The target is an Immunity protein 35 domain-containing protein from Flavobacteriales.

Target sequence: MHTKEQARAKMQRFVDYQNNLIVWNGRGEPDVVIYDHLTEDHPFGWVFYWQVKNIKEDFSNFLAGNGPIIIERDTLNVYKMMTAISTEENIELYKKDKNKLLQLEEDQDGFFDPVNT

Starting minibinder sequence: PSEDYFLEKYSKKEQKVILEALSMLSEPEAIRKLVEIVKTAKNEEELIERIRELMEDYRKENNQ

The predicted pose of the binder on its target:
Amino acid sequence: MHTKEQARAKMQRFVDYQNNLIVWNGRGEPDVVIYDHLTEDHPFGWVFYWQVKNIKEDFSNFLAGNGPIIIERDTLNVYKMMTAISTEENIELYKKDKNKLLQLEEDQDGFFDPVNT
Amino acid sequence: PSEDYFLEKYSKKEQKVILEALSMLSEPEAIRKLVEIVKTAKNEEELIERIRELMEDYRKENNQ
Repeated sequence: MHTKEQARAKMQRFVDYQNNLIVWNGRGEPDVVIYDHLTEDHPFGWVFYWQVKNIKEDFSNFLAGNGPIIIERDTLNVYKMMTAISTEENIELYKKDKNKLLQLEEDQDGFFDPVNT
Repeated sequence: PSEDYFLEKYSKKEQKVILEALSMLSEPEAIRKLVEIVKTAKNEEELIERIRELMEDYRKENNQ
């Protein structure tokens, strides 16, 4: 059994990792953040929304592929939503067959690597 | 409190649906259609419905 704060701390480490990748790839100074007020609390865990801070009127500065993140209550396991289906469809897929979603595992260095095998 | 235009302009429900669209829509033309929707929708319900239609159309055209 885990708390929202434990899940949020792991989500922040995921976001920190993503921000580091962006810097390493030379994309300038992205400031990816968690939109905390959008966080959903479900029996299975939490759904976190994340994107660049200060999204412009014309969406010219957004980061593509930033689907919401599911963090399991019982394990703190991290699941990345598929961008090809809606958030609602992703949640139903998680509940019915979560092996279809990409699971990420945090390593000792704070990297998040795929685990679905 | 936030200085963010996005947070001040859109409701919580609108923010979720826009973020969902941004995660799915990768092509500039699709993003321009999203911008048109948010500028012209007359209320929250219409905005959400039109964005969902855009995402559904995008999915069908890209076979995703």

All structures and binding outcomes described here were computational predictions, and none was measured experimentally.

The first variant, K12E/S23A, changed two residues in binder helix 2: K12, which lay against target L38, and S23, which touched target N66. It was predicted to be neutral, and the starting design was retained. E12 reached target H37 as well as L38, while A23 formed a backbone-to-backbone hydrogen bond with target G65. Neither the positive charge nor the hydroxyl appeared essential.

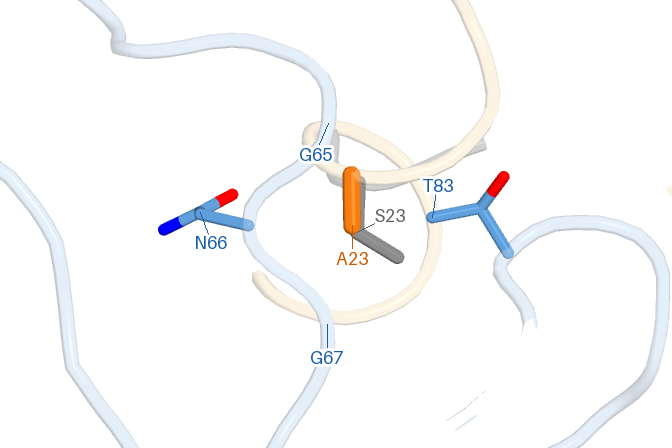
S23A beside target G65, N66, G67 and T83, with the old side chain in gray, the new one in orange and target residues in blue. Each close-up shows one of several predicted models, with close polar atoms joined by dashes; a bond that most other predictions lack is treated as absent in the text.

F6I/S23Q replaced the helix 1 phenylalanine that rested on target Y35 and I55, along with the serine beside target N66. This variant was a poorer predicted binder. I6 kept only I55, Q23 contacted target G67, and binder Y5 lost target E57. Isoleucine may have lacked the reach to span both partners of the ring.

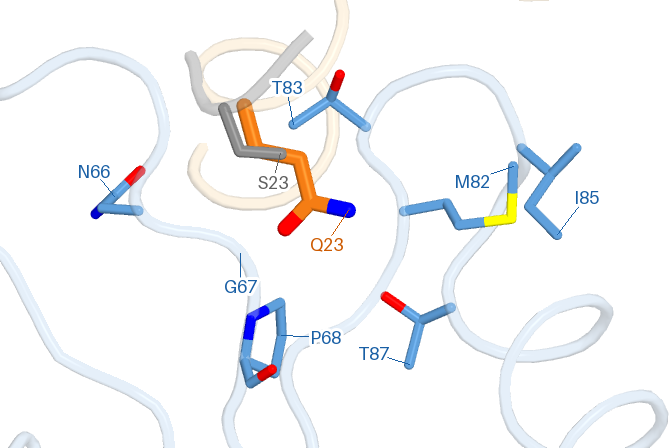
S23Q with target N66, G67, P68, T83 and nearby residues.

F6L/K16I altered the same ring together with K16, which packed against target L38, E40 and Y49 and formed a salt bridge with E40. The pair was predicted to diminish binding. L6 also missed Y35, and I16 kept L38 and Y49 but could not pair with the acidic E40. Either loss could have contributed.

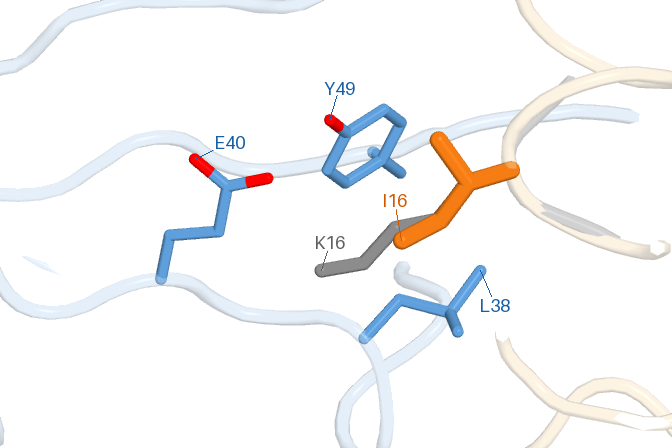
K16I with target L38, E40 and Y49.

In P1S/K12P, the mutated residues were the binder's N-terminal proline, which had no stable target contact, and the lysine on target L38. The variant outperformed the starting design in silico and became the best design so far. S1 remained free and P12 only grazed L38. Binder M24 gained target I85, while binder E20 lost a hydrogen bond to target T87. These contacts did not clearly explain the gain, although proline often suits the beginning of a helix and may have stabilized helix 2.

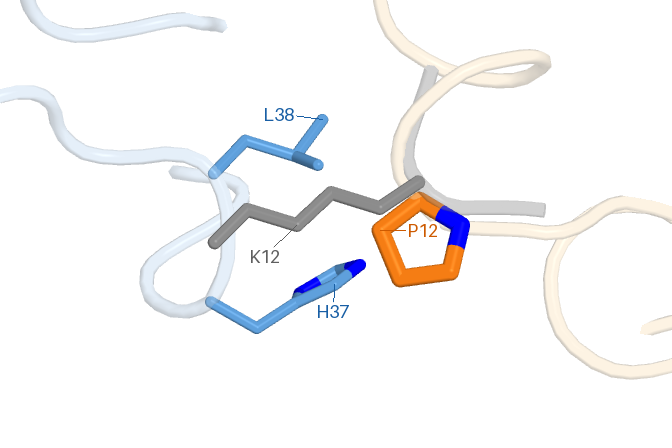
K12P with target H37 and L38.

On this new background, S2N/F6V combined a mutation at a non-contacting loop position with removal of the ring on target Y35 and I55. It scored below the best design so far. N2 made no lasting contact, and V6 touched target I55, K56 and E57 but not Y35. Binder D4 and Y5 lost target N54 and E57, respectively, which suggested that the smaller side chain let the N-terminal segment shift. A new salt bridge from binder K9 to E57 apparently did not compensate.

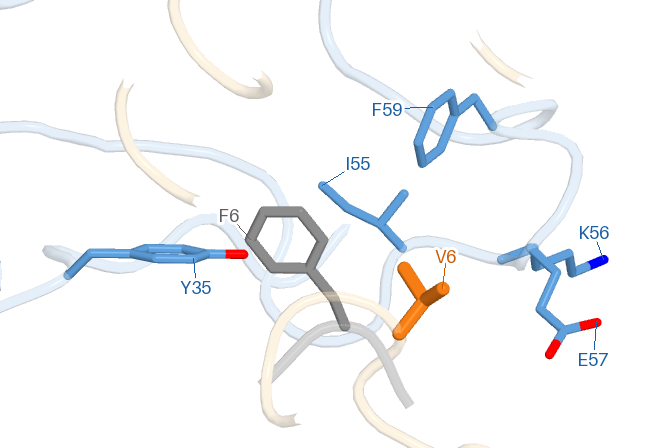
F6V with target Y35, I55, K56, E57 and F59.

F6V/S23A again removed the ring from target Y35 and I55, this time also changing a serine that now only brushed target G65, N66, G67 and T83. The combination was predicted to be deleterious. A23 sat as loosely as serine had, whereas V6 again lacked Y35 and the D4 and Y5 contacts disappeared. Since S23A had been tolerated earlier, F6V was the likelier cause.

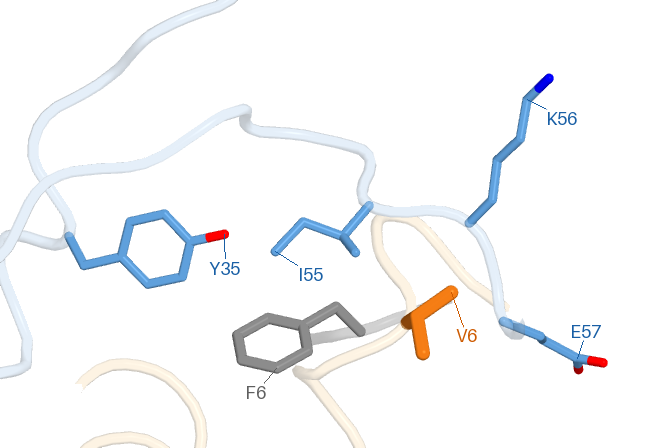
F6V with target Y35, I55, K56 and E57.

F6V/I31V shortened both F6 and the helix 3 isoleucine that contacted target F62. It underperformed in silico. V31 touched target F59 and F62, but V6 contacted only target E57, and binder D4, Y5 and L7 all lost contacts. With L7 also off target Y35, weaker anchoring of helix 1 was a plausible explanation.

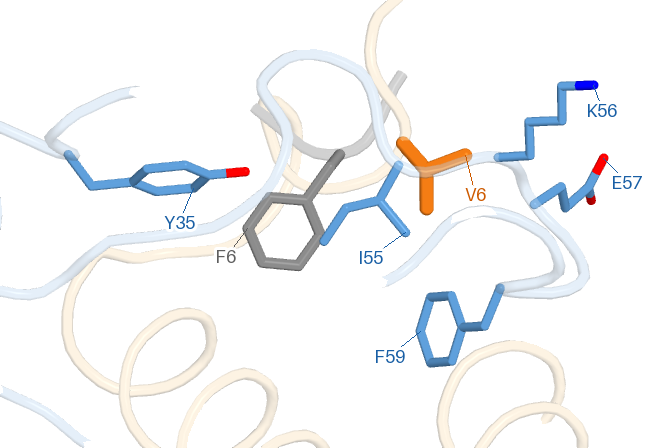
F6V among target Y35, I55, K56, E57 and F59.

Y5R/P12F exchanged the tyrosine on target E57 and the proline at the edge of target L38. The result was a poorer predicted binder. F12 packed against target H37 and L38, but R5 only skimmed target N54 and formed no salt bridge with E57. Binder F6 left Y35 and gained target E57 and F59. Either this displacement or the loss of proline may have outweighed the added packing.

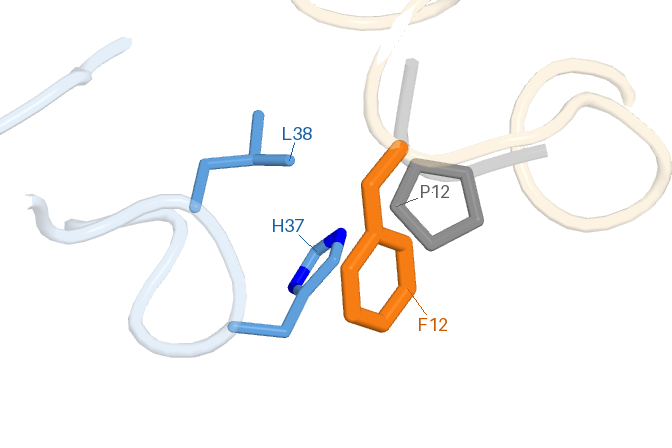
P12F with target H37 and L38.

Q15T/L19S changed two residues a turn apart in helix 2. Q15 had hydrogen-bonded to target H37 and touched L38, and L19 had rested on target Y35, Y49 and Q51. The variant scored far below the best design so far. No reliable complex was predicted, so new contacts could not be assigned. Threonine was probably too short to reach H37, and serine would cover little of the aromatic surface, but the two effects were not separated.

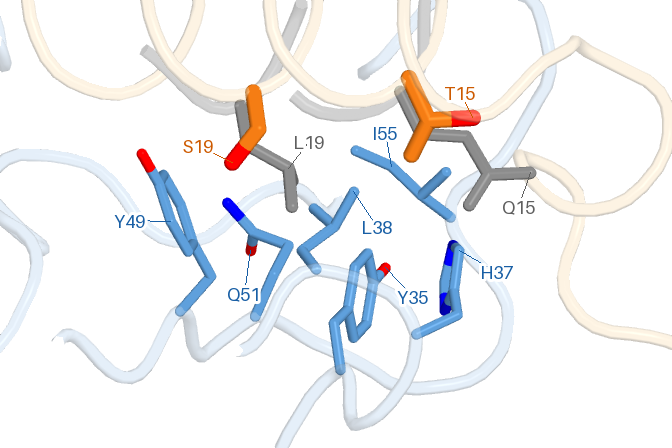
L19S and Q15T with target Y35, H37, L38, Y49, Q51 and I55.

D4W/I31Y placed large aromatics at the loop aspartate touching target N54 and the isoleucine touching target F62. These mutations were predicted to diminish binding. W4 made only glancing contact with target K53 and N54, and Y31 gained no partner beyond F62. Binder F6 traded target Y35 and I55 for E57 and F59, so the extra bulk seemed to disturb helix 1 while adding little.

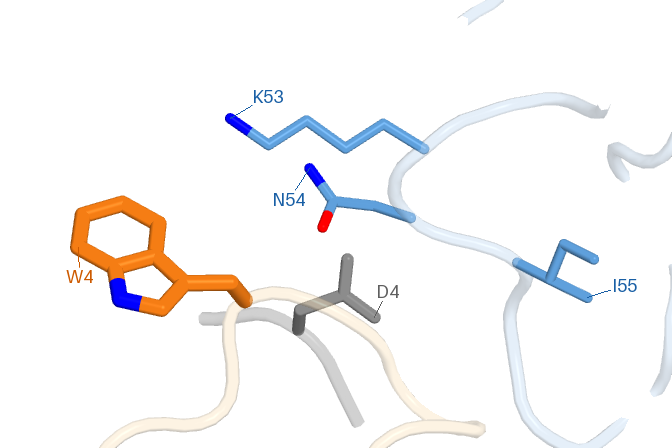
D4W with target K53, N54 and I55.

F6R/I31V put a charged residue in place of the ring on target Y35 and I55 and trimmed the isoleucine on target F62. This was a much poorer predicted binder. V31 again touched target F59 and F62, while R6 contacted only target E57, without a salt bridge. The drop exceeded that of F6V/I31V, which differed only at position 6, suggesting that this largely hydrophobic site suited arginine even less than valine.

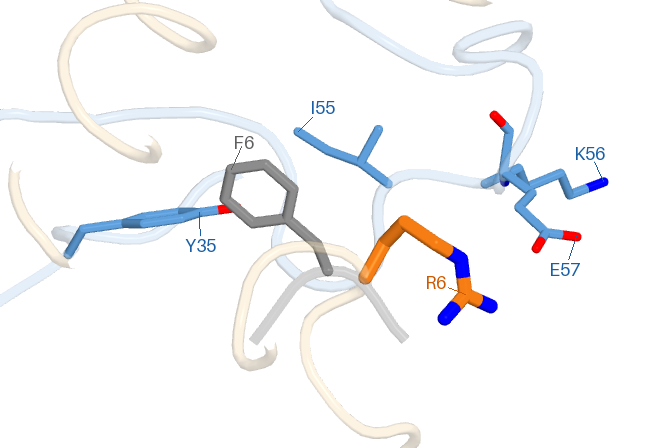
F6R with target Y35, I55, K56 and E57.

M24A/R52Q shortened the helix 2 methionine lying on target T83 and I85 and changed a helix 4 arginine with no persistent target contact. The pair was predicted to boost binding and was carried forward as the best design so far. A24 kept only T83, and Q52 stayed off the target. Binder L22 gained target I55, and binder S23 packed against target N66 and formed a backbone hydrogen bond with G65, although binder R59 lost its salt bridge to target E89. Less bulk may have let helix 2 settle closer, but a contribution from R52Q could not be excluded.

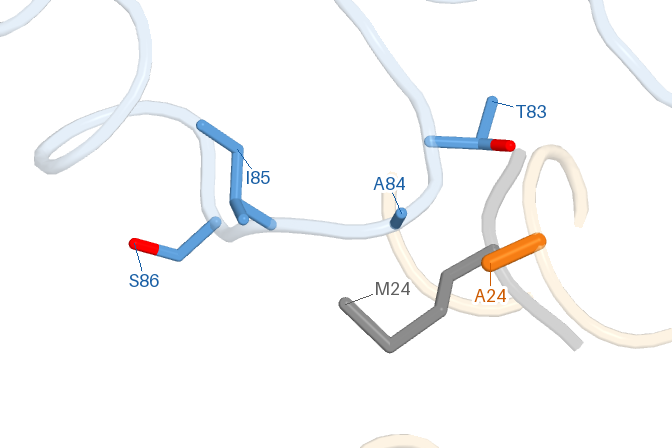
M24A with target T83, A84, I85 and S86.

Starting from that design, S2N/D4N altered the non-contacting S2 and the aspartate on target N54. It underperformed in silico. N2 lay loosely near target K53 and N54, N4 lay loosely near Y35 and K53, and binder L22 lost target I55. The negative charge may have helped position the loop near K53, though no salt bridge had been seen there.

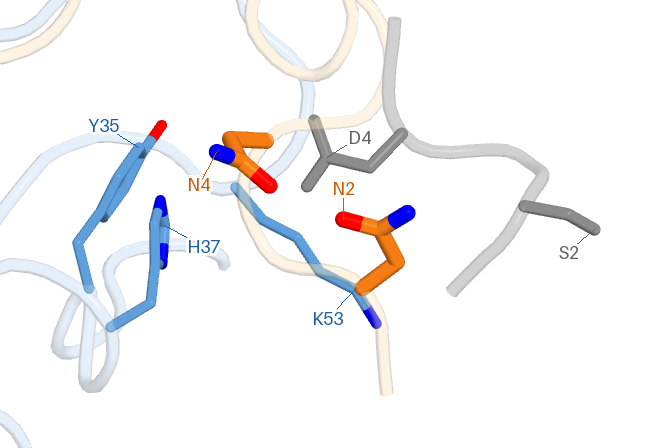
D4N and S2N with target Y35, H37 and K53, showing the old binder overlaid on the new pose.

S2N/S23A paired the same loop mutation with a change to the serine that contacted target G65 and N66. The predicted effect was neutral, and the variant was not adopted. N2 had no stable partner, and A23 preserved both contacts, as expected for a hydrogen bond made by the backbone. The tolerance of S2N here pointed to D4N as the likelier liability in the preceding variant.

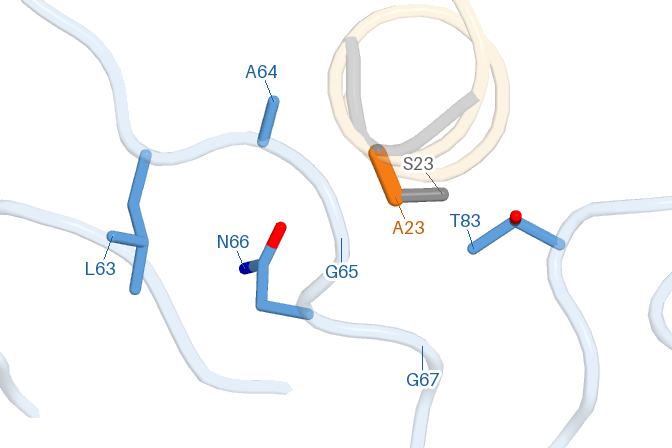
S23A with target L63, A64, G65, N66, G67 and T83.

F6V/L22M changed the ring on target Y35 and I55 and the leucine against target I55, F59 and F62. It scored below the best design so far. M22 retained all three partners, but V6 touched only I55 and E57. Binder L7 moved from Y35 to I55, and binder Y5 from E57 to Y35. As with the other F6V variants, a rearranged helix 1 was the probable cost.

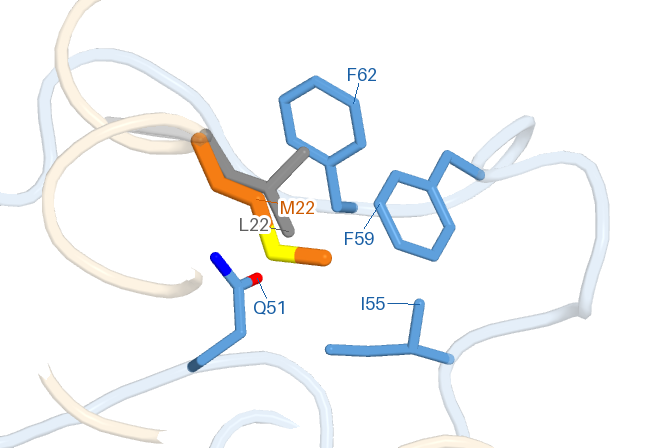
L22M with target Q51, I55, F59 and F62.

Q15F/R59H replaced the glutamine hydrogen-bonded to target H37 and the helix 4 arginine that hydrogen-bonded to the backbone of target T83 and I85 while packing against A84 and I85. The variant was predicted to be strongly deleterious. F15 packed against target Y35, H37 and L38 without the hydrogen bond, and H59 kept only A84. Binder F6 and L19 both lost Y35. The new ring may have crowded them out, and histidine was probably too short to replace arginine's hydrogen bonds.

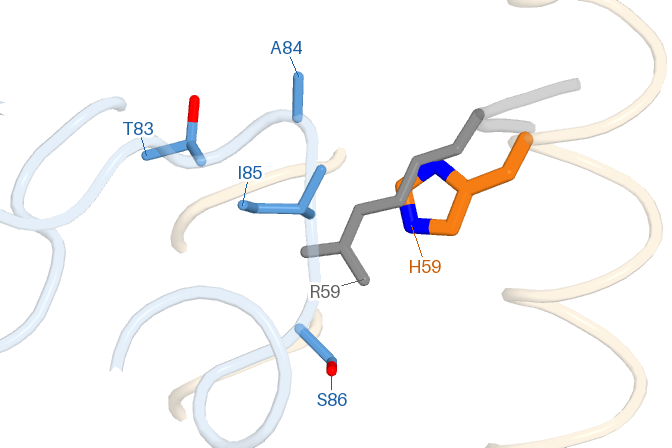
R59H with target T83, A84, I85 and S86.

The best design overall carried P1S/K12P/M24A/R52Q. It was a far better predicted binder than the starting design, with a confidently modelled interface.

Final sequence: SSEDYFLEKYSPKEQKVILEALSALSEPEAIRKLVEIVKTAKNEEELIERIQELMEDYRKENNQ

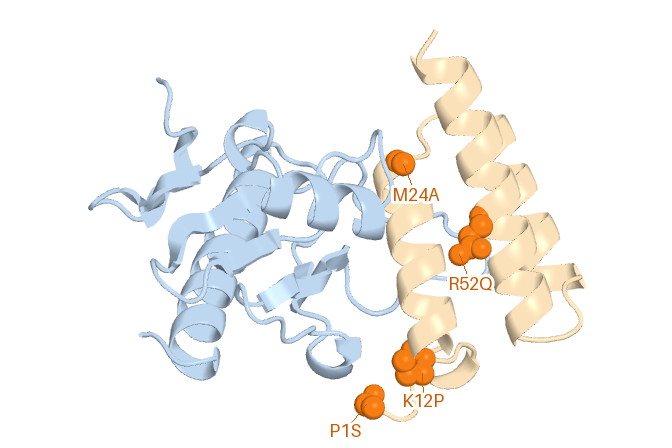
The final complex, with the target in pale blue, the binder in pale orange and side chains differing from the start as orange spheres.

Overall, the predictions favored hydrophobic coverage of the target's aromatic surface, bordered by long polar side chains. Binder F6, L7 and L19 covered target Y35, while binder I18, L22, I31, L34, V35 and V38 covered target F59 and F62, although most of these positions were varied little or not at all. The preferred polar residues were binder Q15 at target H37, binder K16 at target E40 and binder R59 at the backbone of target T83 and I85, with the untested binder E20 bonding to target T87. Binder D4 and Y5 were best left unchanged, and the predictions favored proline at position 12, serine or alanine at 23 and alanine at 24. They disfavored aliphatic or charged replacements for F6, added bulk near the N-terminus, a small polar residue at 19 and loss of the polar contacts at 15, 16 and 59. Because mutations were made in pairs, these single-position preferences remained inferences.